Designing a nanobody against a UvrABC system protein-like target

The starting design is a 121-residue nanobody (VHH) modelled against a helix and neighbouring strand of a UvrABC system protein-like sequence from Mesangiospermae, possibly a single domain. Every structure and outcome here is computed, with nothing measured in a lab.

Target: MAHLRNSCYGEITPSVHSNVSIAGGGGVCMMSNTWKEEQHPSFITFISSFLRANSFRLNFVPISPDLIFNCGGLSVAFIFITNWDCHDTSPIFGRVQKLKGQFANLYVVVTLPTKEQKDSFGSSYFKYGMEFGRPIFVPVQDLEMGFEKIVKIAHARGVCKRQDIVSKLKDERERSVQGMDIFLKVVTSIPGIDNHDANALNQAIGSIEAIAKASKEFILESTDLSTDKAETITRFFRDPKFYLGPKII

Starting design: QVQLVESGGGLVQAGDSLRLSCAASGLDSDDYVMGWFRQAPGREREFVASITWSGGRTYGTDSVKGRFAISRDNAKNTMYLQMNSLKPEDTAVYYCAALELFNVGGLRDYWGQGTQVTVSS

Modelled complex:
């Protein structure tokens, strides 16, 4: 189930050597008011400074996840467990189950600085969490590392979203270019018709089917083509023997 | 690279004992939590037992508490499930599992192929 992923949707962090570069491409971090009040003020100060340094605007709002990031047009929700309670673990998994249904992109970041917490999490995950499949759980050793990971995840997801959009736009442009190449090849195969003539026909009439149905008069009215060229075009598409034999006077 | 291979399953009678083994390779013992699951026909896979990193404390589901004991031999990279006072309800395919807590891609789990345990009345 949880294999190392190369896909955009499974990527947790970029390379260890990359500083998160969000210059000009930052975003918005929405933080739960309730979660904020539960944290030590020095950690909130760290978060605020880290977000500012990475061009994120921080808003405090009444939301059900602990954090929601919007980066690159993609919203990613986080549950951030800053104090794992070894004695009462089932409520956390209940919350995850609830929010999993409400948020398509949910991560659960869990701080586990002690051996006891690591063991408790492992056992609880076996008992409650294995069946989720999604969302992804991300254990970390300390609070600052956890928050840095959250920002890296949100940024990586936003970068992947932009790359998908760019790829789709490139595919659409390539198909449009291919269509024009085919049009030019077919139309310039008509005797006496050059690329200039073909471009004029495309601009005025638009498709090979429409050109085939166009009257000589419409071609002359709509383009700068000569009478001889307009005649040749109409004969090419309408005369089934155009290229088989001589014409009758 | 991580491989988990279960053995020791079989057909036994109610009241008998059986010991399952999970031979592990490719694990980093500092960052793994180990455990057993089972899946009975027509039922969902369920947690049976896990063992702490130190090998000293175990966690088990209520239906096996007091009857099953999980242990680990780090020198052999092998985890065991000692099953005593077996009941027909314990009939299932038993799976060994490992959790890698601090992987670059997040939490990662590994599974064996399973070993059949059948308890007849």
């Amino acid at each position: 189930m949880a294999h190392l992923r190369n896909s955009c949707y499974g990527e947790i962090t970029p390379s260890v050597h990359s500083n998160v570069s969000i210059a000009g491409g930052g975003g918005v971090c929405m933080m739960s008011n309730t979660w904020k009040e539960e944290q030590h003020p020095s950690f909130i100060t760290f978060i605020s400074s880290f977000l500012r340094a990475n061009s994120f605007r921080l808003n405090f709002v009444p939301i059900s996840p602990d954090l929601i990031f919007n980066c690159g047009g993609l919203s990613v929700a986080f549950i951030f467990i800053t104090n794992w309670d070894c004695h009462d673990t089932s409520p956390i998994f209940g919350r995850v189950q609830k929010l999993k249904g409400q948020f398509a992109n949910l991560y659960v970041v869990v701080t586990l600085p002690t051996k006891e917490q690591k063991d408790s999490f492992g056992s609880s995950y076996f008992k409650y969490g294995m069946e989720f499949g999604r969302p992804i759980f991300v254990p970390v050793q300390d609070l600052e590392m956890g928050f840095e990971k959250i920002v890296k995840i949100a940024h990586a997801r936003g970068v992947c979203k932009r790359q998908d959009i760019v790829s789709k736009l490139k595919d659409e442009r390539e198909r449009s270019v291919q269509g024009m190449d085919i049009f030019l090849k077919v139309v310039t195969s008509i005797p006496g018709i050059d690329n200039h003539d073909a471009n004029a026909l495309n601009q005025a009439i638009g498709s090979i089917e429409a050109i085939a149905k166009a009257s000589k008069e419409f071609i002359l009215e709509s383009t700068d083509l000569s009478t001889d060229k307009a005649e040749t075009i109409t004969r090419f598409f309408r005369d089934p023997k155009f290229y088989l034999g001589p014409k009758i006077i | 690279q991580v491989q988990l291979v279960e053995s020791g399953g079989g057909l036994v009678q109610a009241g008998d004992s059986l010991r399952l083994s999970c031979a592990a390779s490719g694990l980093d013992s500092d960052d793994y939590v180990m455990g057993w699951f089972r899946q009975a026909p027509g039922r969902e896979r369920e947690f049976v037992a896990s063992i702490t990193w130190s090998g000293g404390r175990t966690y088990g589901t209520d239906s096996v508490k007091g009857r099953f004991a999980i242990s680990r031999d780090n020198a052999k990279n092998t985890m065991y499930l000692q099953m005593n006072s077996l009941k027909p309800e314990d009939t299932a395919v038993y799976y060994c599992a490992a959790l890698e807590l601090f992987n670059v891609g997040g939490l990662r789990d590994y599974w064996g192929q399973g070993t059949q345990v059948t308890v007849s009345s």

Numbering runs sequentially along each chain, not by an antibody scheme. The binder's framework residues Phe37, Phe47 and Trp111 cover a patch formed by target Phe126, Lys127 and Met130, while CDR2 meets target Asp119 and Ser123. In CDR3, Leu99 and Leu101 lie against the helix, and Phe102 and Leu107 reach across both helix and strand. Every swap is in the binder, and each variant is compared with the working design, the best one so far.

1. What does Gly105→Val + Leu107→Ser do? Result: The variant is predicted to bind far worse and is dropped. Binder Gly105 has no stable contact, but Leu107 nestles among target Phe121, Tyr125, Phe137 and Pro139. A small polar serine probably suits that hydrophobic patch poorly, although the variant cannot be placed reliably and neither swap is tested alone.

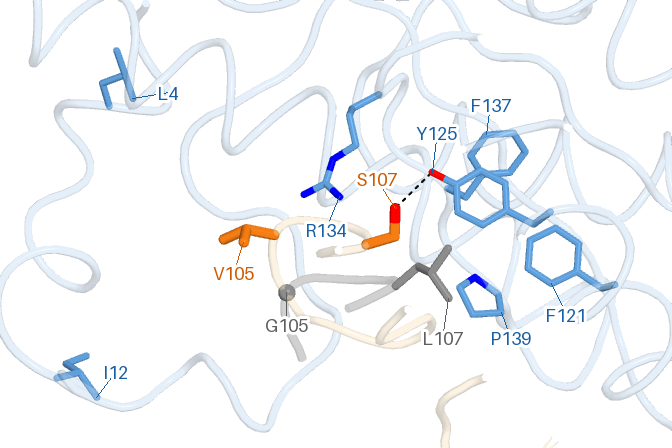
Leu107→Ser and Gly105→Val, with old side chains gray, new ones orange, and target residues including Phe121, Tyr125, Phe137 and Pro139 blue. The close-ups each come from a single predicted structure, whose polar contacts are dashed; only those that persist from model to model count as bonds in the text.

2. How does Gly35→Tyr + Phe102→Gln fare? Result: It underperforms badly in silico and is set aside. Binder Phe102 lies against target Lys118, Pro139, Val140 and Gln141, while Gly35 in CDR1 grazes target Phe126. Removing one ring or crowding in another could be responsible, but there is no dependable model of the new complex.

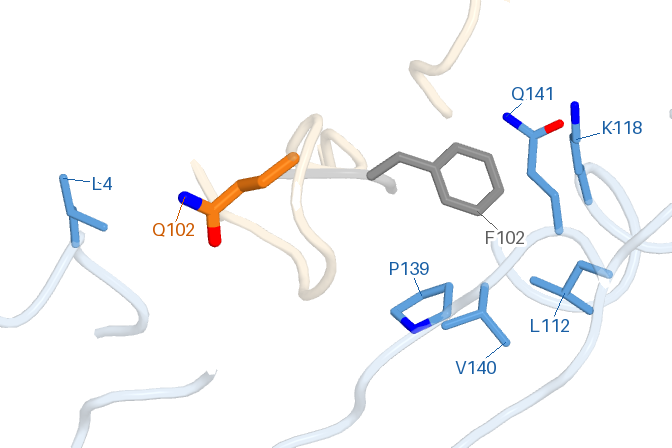
Phe102→Gln, laid onto the earlier pose, beside target Lys118, Pro139, Val140 and Gln141.

3. What follows from Asp109→Val? Result: This variant is predicted to bind better and becomes the working design. Both side chains at this CDR3 position touch target Met130. The gain plausibly comes from giving that hydrophobic methionine a nonpolar neighbour in place of a charge.

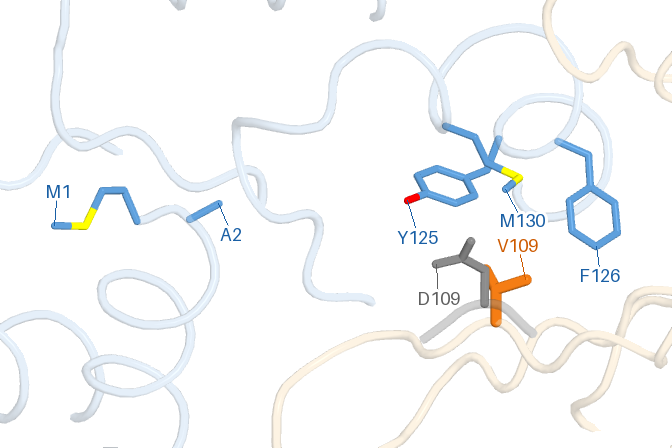
Asp109→Val near target Tyr125, Phe126 and Met130.

4. What about Asp30→Leu + Leu101→Lys + Gly106→Asn? Result: Predicted binding is worse, so the working design stands. Binder position 30 loses a backbone hydrogen bond to target Lys115, and Lys101 gives up leucine's contacts with target Lys118 and Phe121. Binder Asn106 only brushes target Lys149, and Asp31 loses its salt bridge to target Lys118. Repulsion between the new lysine and target Lys118 may contribute.

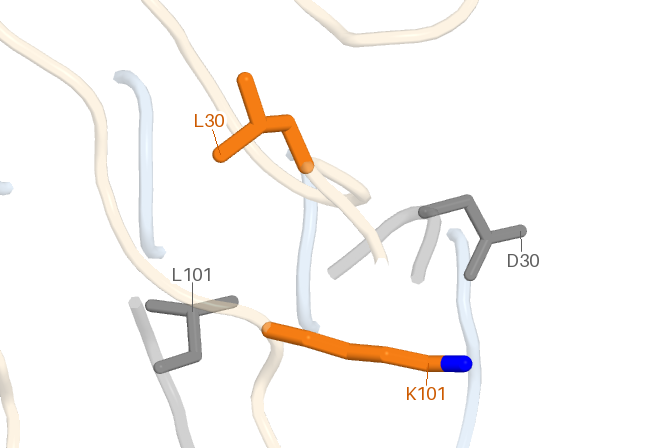
Leu101→Lys and Asp30→Leu, with the old binder laid onto the new pose.

5. How does Leu107→Trp compare? Result: It is predicted to bind far worse and is not kept. Tryptophan still meets target Tyr125, Phe137 and Pro139, and hydrogen-bonds to the Phe137 backbone, but it misses target Phe121. Binder Val109 also leaves target Met130, while Phe102 gains target Leu112. The indole may be too bulky to settle where leucine does.

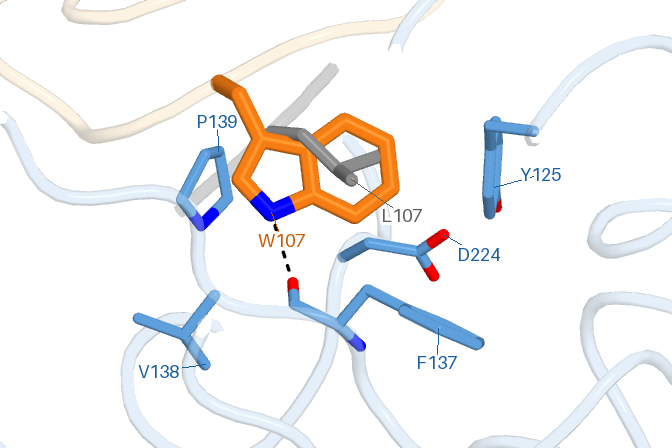
Leu107→Trp near target Tyr125, Phe137 and Pro139, with the old binder laid onto the new pose.

6. What happens with Gly35→Thr + Gly105→Gln? Result: The pair underperforms in silico and is dropped. Binder Thr35 rests against target Phe126, which glycine only grazes, and position 105 has no lasting contact either way. These contacts do not explain the decline.

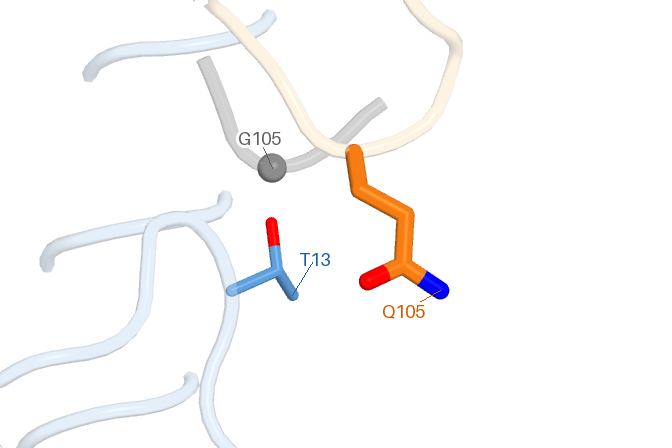
Gly105→Gln near target Thr13.

7. What is the effect of Ala97→Trp + Phe102→Met? Result: Binding is predicted to be much worse, and neither CDR3 swap stays. Binder Trp97 keeps alanine's contact with target Phe126, but Met102 holds none of phenylalanine's partners. The binder shifts, taking its Val109 and Trp111 off target Met130 and forming a backbone hydrogen bond from Gly106 to target Pro139. Added bulk, the missing phenyl ring, or both could drive that movement.

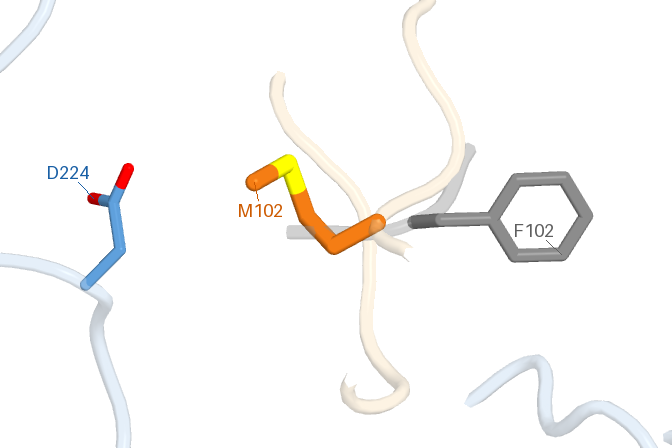
Phe102→Met and target Asp224, with the old binder laid onto the new pose.

8. How does Tyr59→Phe + Val109→Phe fare? Result: It performs about the same in silico, so the working design is unchanged. Binder position 59 trades its contact with target Ser123 for a backbone hydrogen bond to target Lys127. Binder Phe109 meets target Tyr125 and Phe126 instead of Met130. Gains and losses may roughly cancel.

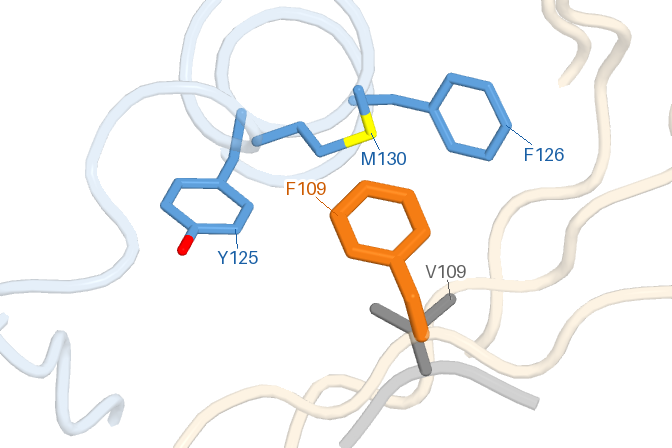
Val109→Phe beside target Tyr125, Phe126 and Met130.

9. What does Gly35→Phe + Ala97→Phe do? Result: The variant underperforms by a wide margin in silico and is discarded. Both small binder residues sit near target Phe126, so two added rings would plausibly overfill the space around it. No trustworthy placement emerges to confirm this.

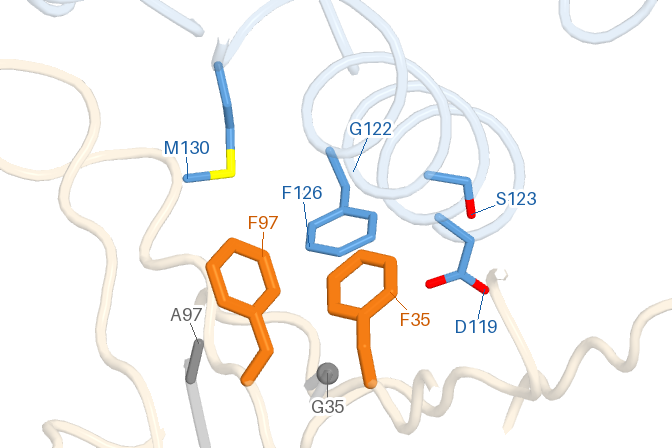
Gly35→Phe and Ala97→Phe near target Gly122, Ser123, Phe126 and Met130.

10. What about Thr52→Ser + Val104→Glu? Result: It outperforms the working design in silico, and both swaps carry forward. Binder Ser52, in CDR2, keeps threonine's contact with target Asp119. In CDR3, Val104 skims target Lys149, whereas Glu104 skims target Ile12 and Thr13. Such faint changes leave the gain unexplained.

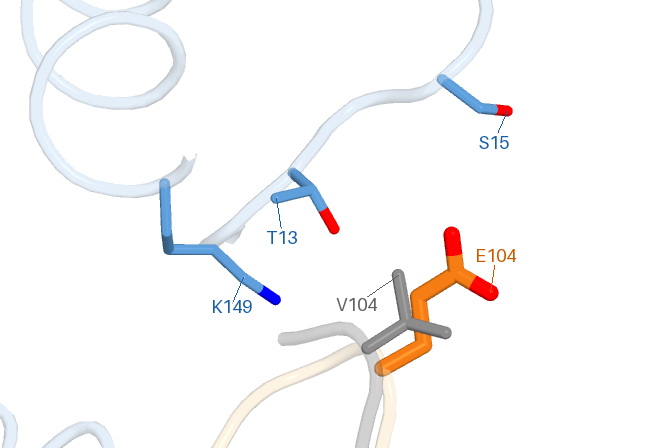
Val104→Glu near target Thr13, Ser15 and Lys149.

11. What follows from Ser50→Leu? Result: The variant is predicted to bind worse, so serine stays. Leucine touches target Ser123 and Phe126 but cannot make serine's side-chain hydrogen bond to Ser123. Binder Ala97 also loses target Phe126, although Leu101 gains target Pro139. The larger CDR2 side chain may disturb the fit against the helix.

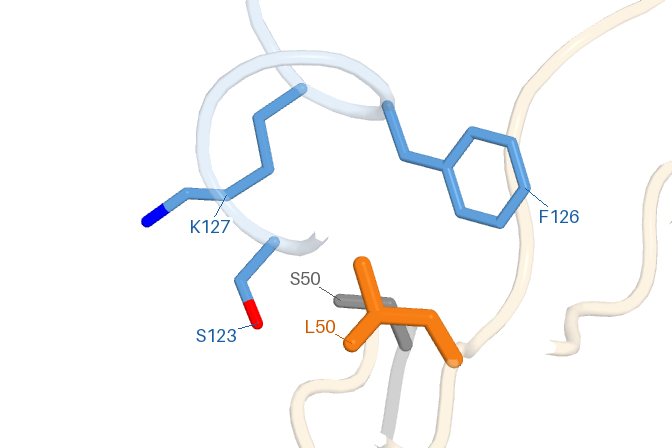
Ser50→Leu beside target Ser123, Phe126 and Lys127.

12. How does Asp31→Asn + Gly55→Thr + Leu107→Val compare? Result: Predicted binding is better, making this the working design. Binder Thr55 reaches target Lys115 and hydrogen-bonds to target Asp119, as Ser52 now does too. Binder Val107 keeps leucine's hydrophobic partners and makes a backbone hydrogen bond with target Phe137. These features may outweigh the lost salt bridge from binder Asp31 to target Lys118 and the lost hydrogen bond from binder Ser50 to target Ser123, but no single swap can be credited.

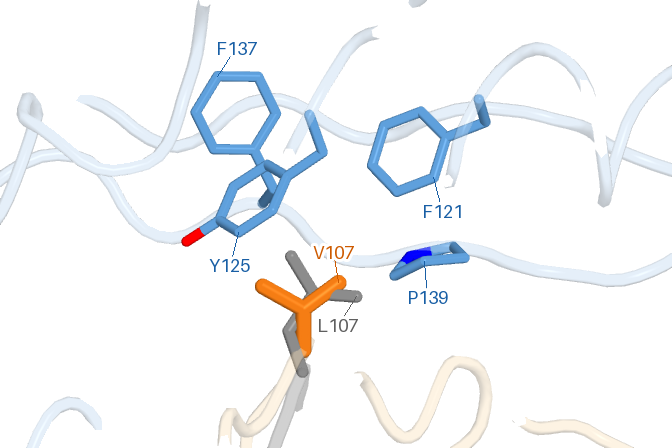
Leu107→Val among target Phe121, Tyr125, Phe137 and Pro139.

13. What happens with Gly35→Ala + Leu101→Asn + Val107→Ser? Result: It is predicted to bind far worse and is dropped. Binder Ala35 meets target Phe126, but Asn101 loses target Phe121, and Ser107 is left with only hydrogen bonds to target Phe137. Binder Ser50 and Thr55 also lose contacts. The polar bonds seem a poor substitute for hydrophobic cover around target Phe121.

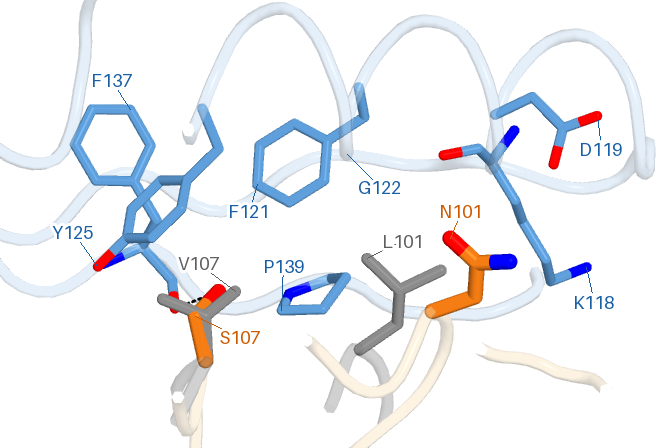
Val107→Ser and Leu101→Asn near target Lys118, Phe121, Tyr125 and Phe137.

14. What is the effect of Gly35→Thr + Gly106→Ser? Result: The pair underperforms heavily in silico, and both glycines stay. Binder Thr35 contacts target Phe126 while Ser50 loses it, and Ser106 only brushes target Phe137. Binder Thr55 and Phe102 no longer nestle against target Asp119 and Gln141, respectively. Either glycine may supply room or backbone flexibility that the fit needs.

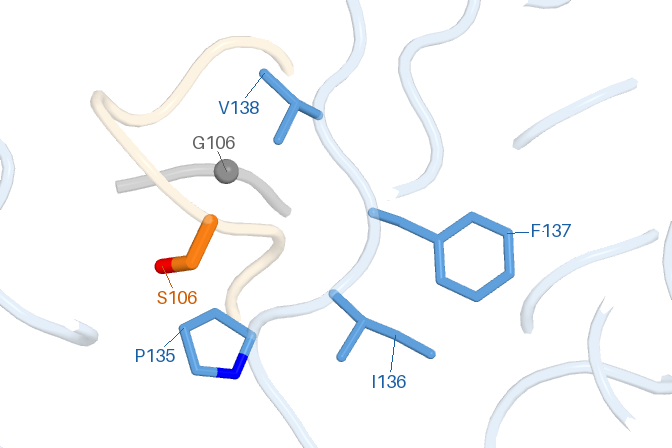
Gly106→Ser beside target Pro135, Ile136, Phe137 and Val138.

15. What does Leu101→Gly do? Result: The variant is predicted to bind far worse and is not kept. Removing the side chain ends its contacts with target Lys118 and Phe121. Binder Phe102 picks up target Phe121 but leaves Val140 and Gln141, and binder Thr55 loosens from target Asp119. Leucine therefore seems both to cover the helix and to position its neighbour.

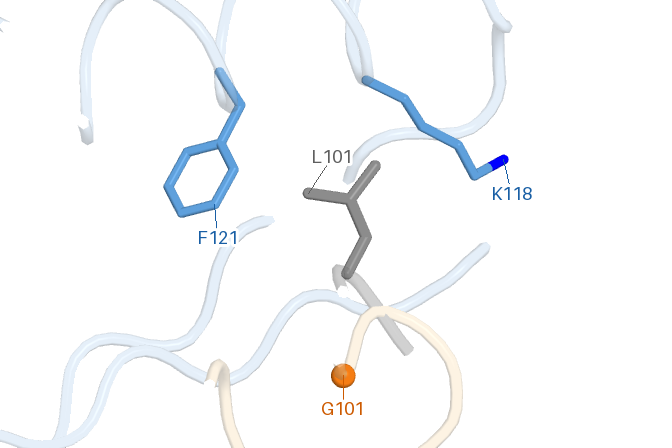
Leu101→Gly near target Lys118 and Phe121.

The best design overall is variant 12, which is predicted to bind far better than the start and has a confidently modelled interface. It carries Asp31→Asn + Thr52→Ser + Gly55→Thr + Val104→Glu + Leu107→Val + Asp109→Val.

Final design: QVQLVESGGGLVQAGDSLRLSCAASGLDSDNYVMGWFRQAPGREREFVASISWSTGRTYGTDSVKGRFAISRDNAKNTMYLQMNSLKPEDTAVYYCAALELFNEGGVRVYWGQGTQVTVSS

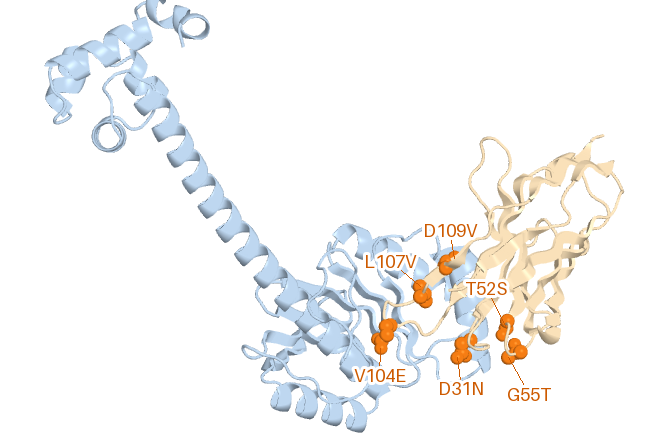
The final complex, with the target pale blue, the binder pale orange and side chains that differ from the start as orange spheres.

The predictions favor a binder that covers the target's hydrophobic helix and strand with closely fitting nonpolar side chains. In CDR3, that means leucine at 101 over target Lys118 and Phe121, and valine or leucine at 107 among target Phe121, Tyr125, Phe137 and Pro139. Binder Phe102 also appears valuable, though it is never swapped alone, and valine is preferred to aspartate at 109, beside target Met130. Binder Val33, Phe37, Phe47, Leu99 and Trp111 complete the cover around target Phe126 and Met130, but are untested.

At the rim, the favored design is polar. In its model, binder Ser52 and Thr55 hydrogen-bond to target Asp119, and binder Tyr59 to target Lys127. Binder Arg57 and Glu104 form salt bridges with target Asp119 and Lys149, respectively. What each bond contributes is unresolved.

The predictions argue most directly against tryptophan at binder position 107, glycine at 101 and leucine at 50. Combined swaps also suggest avoiding polar side chains at 101, 102 and 107, and keeping Gly35, Ala97 and Gly106 small.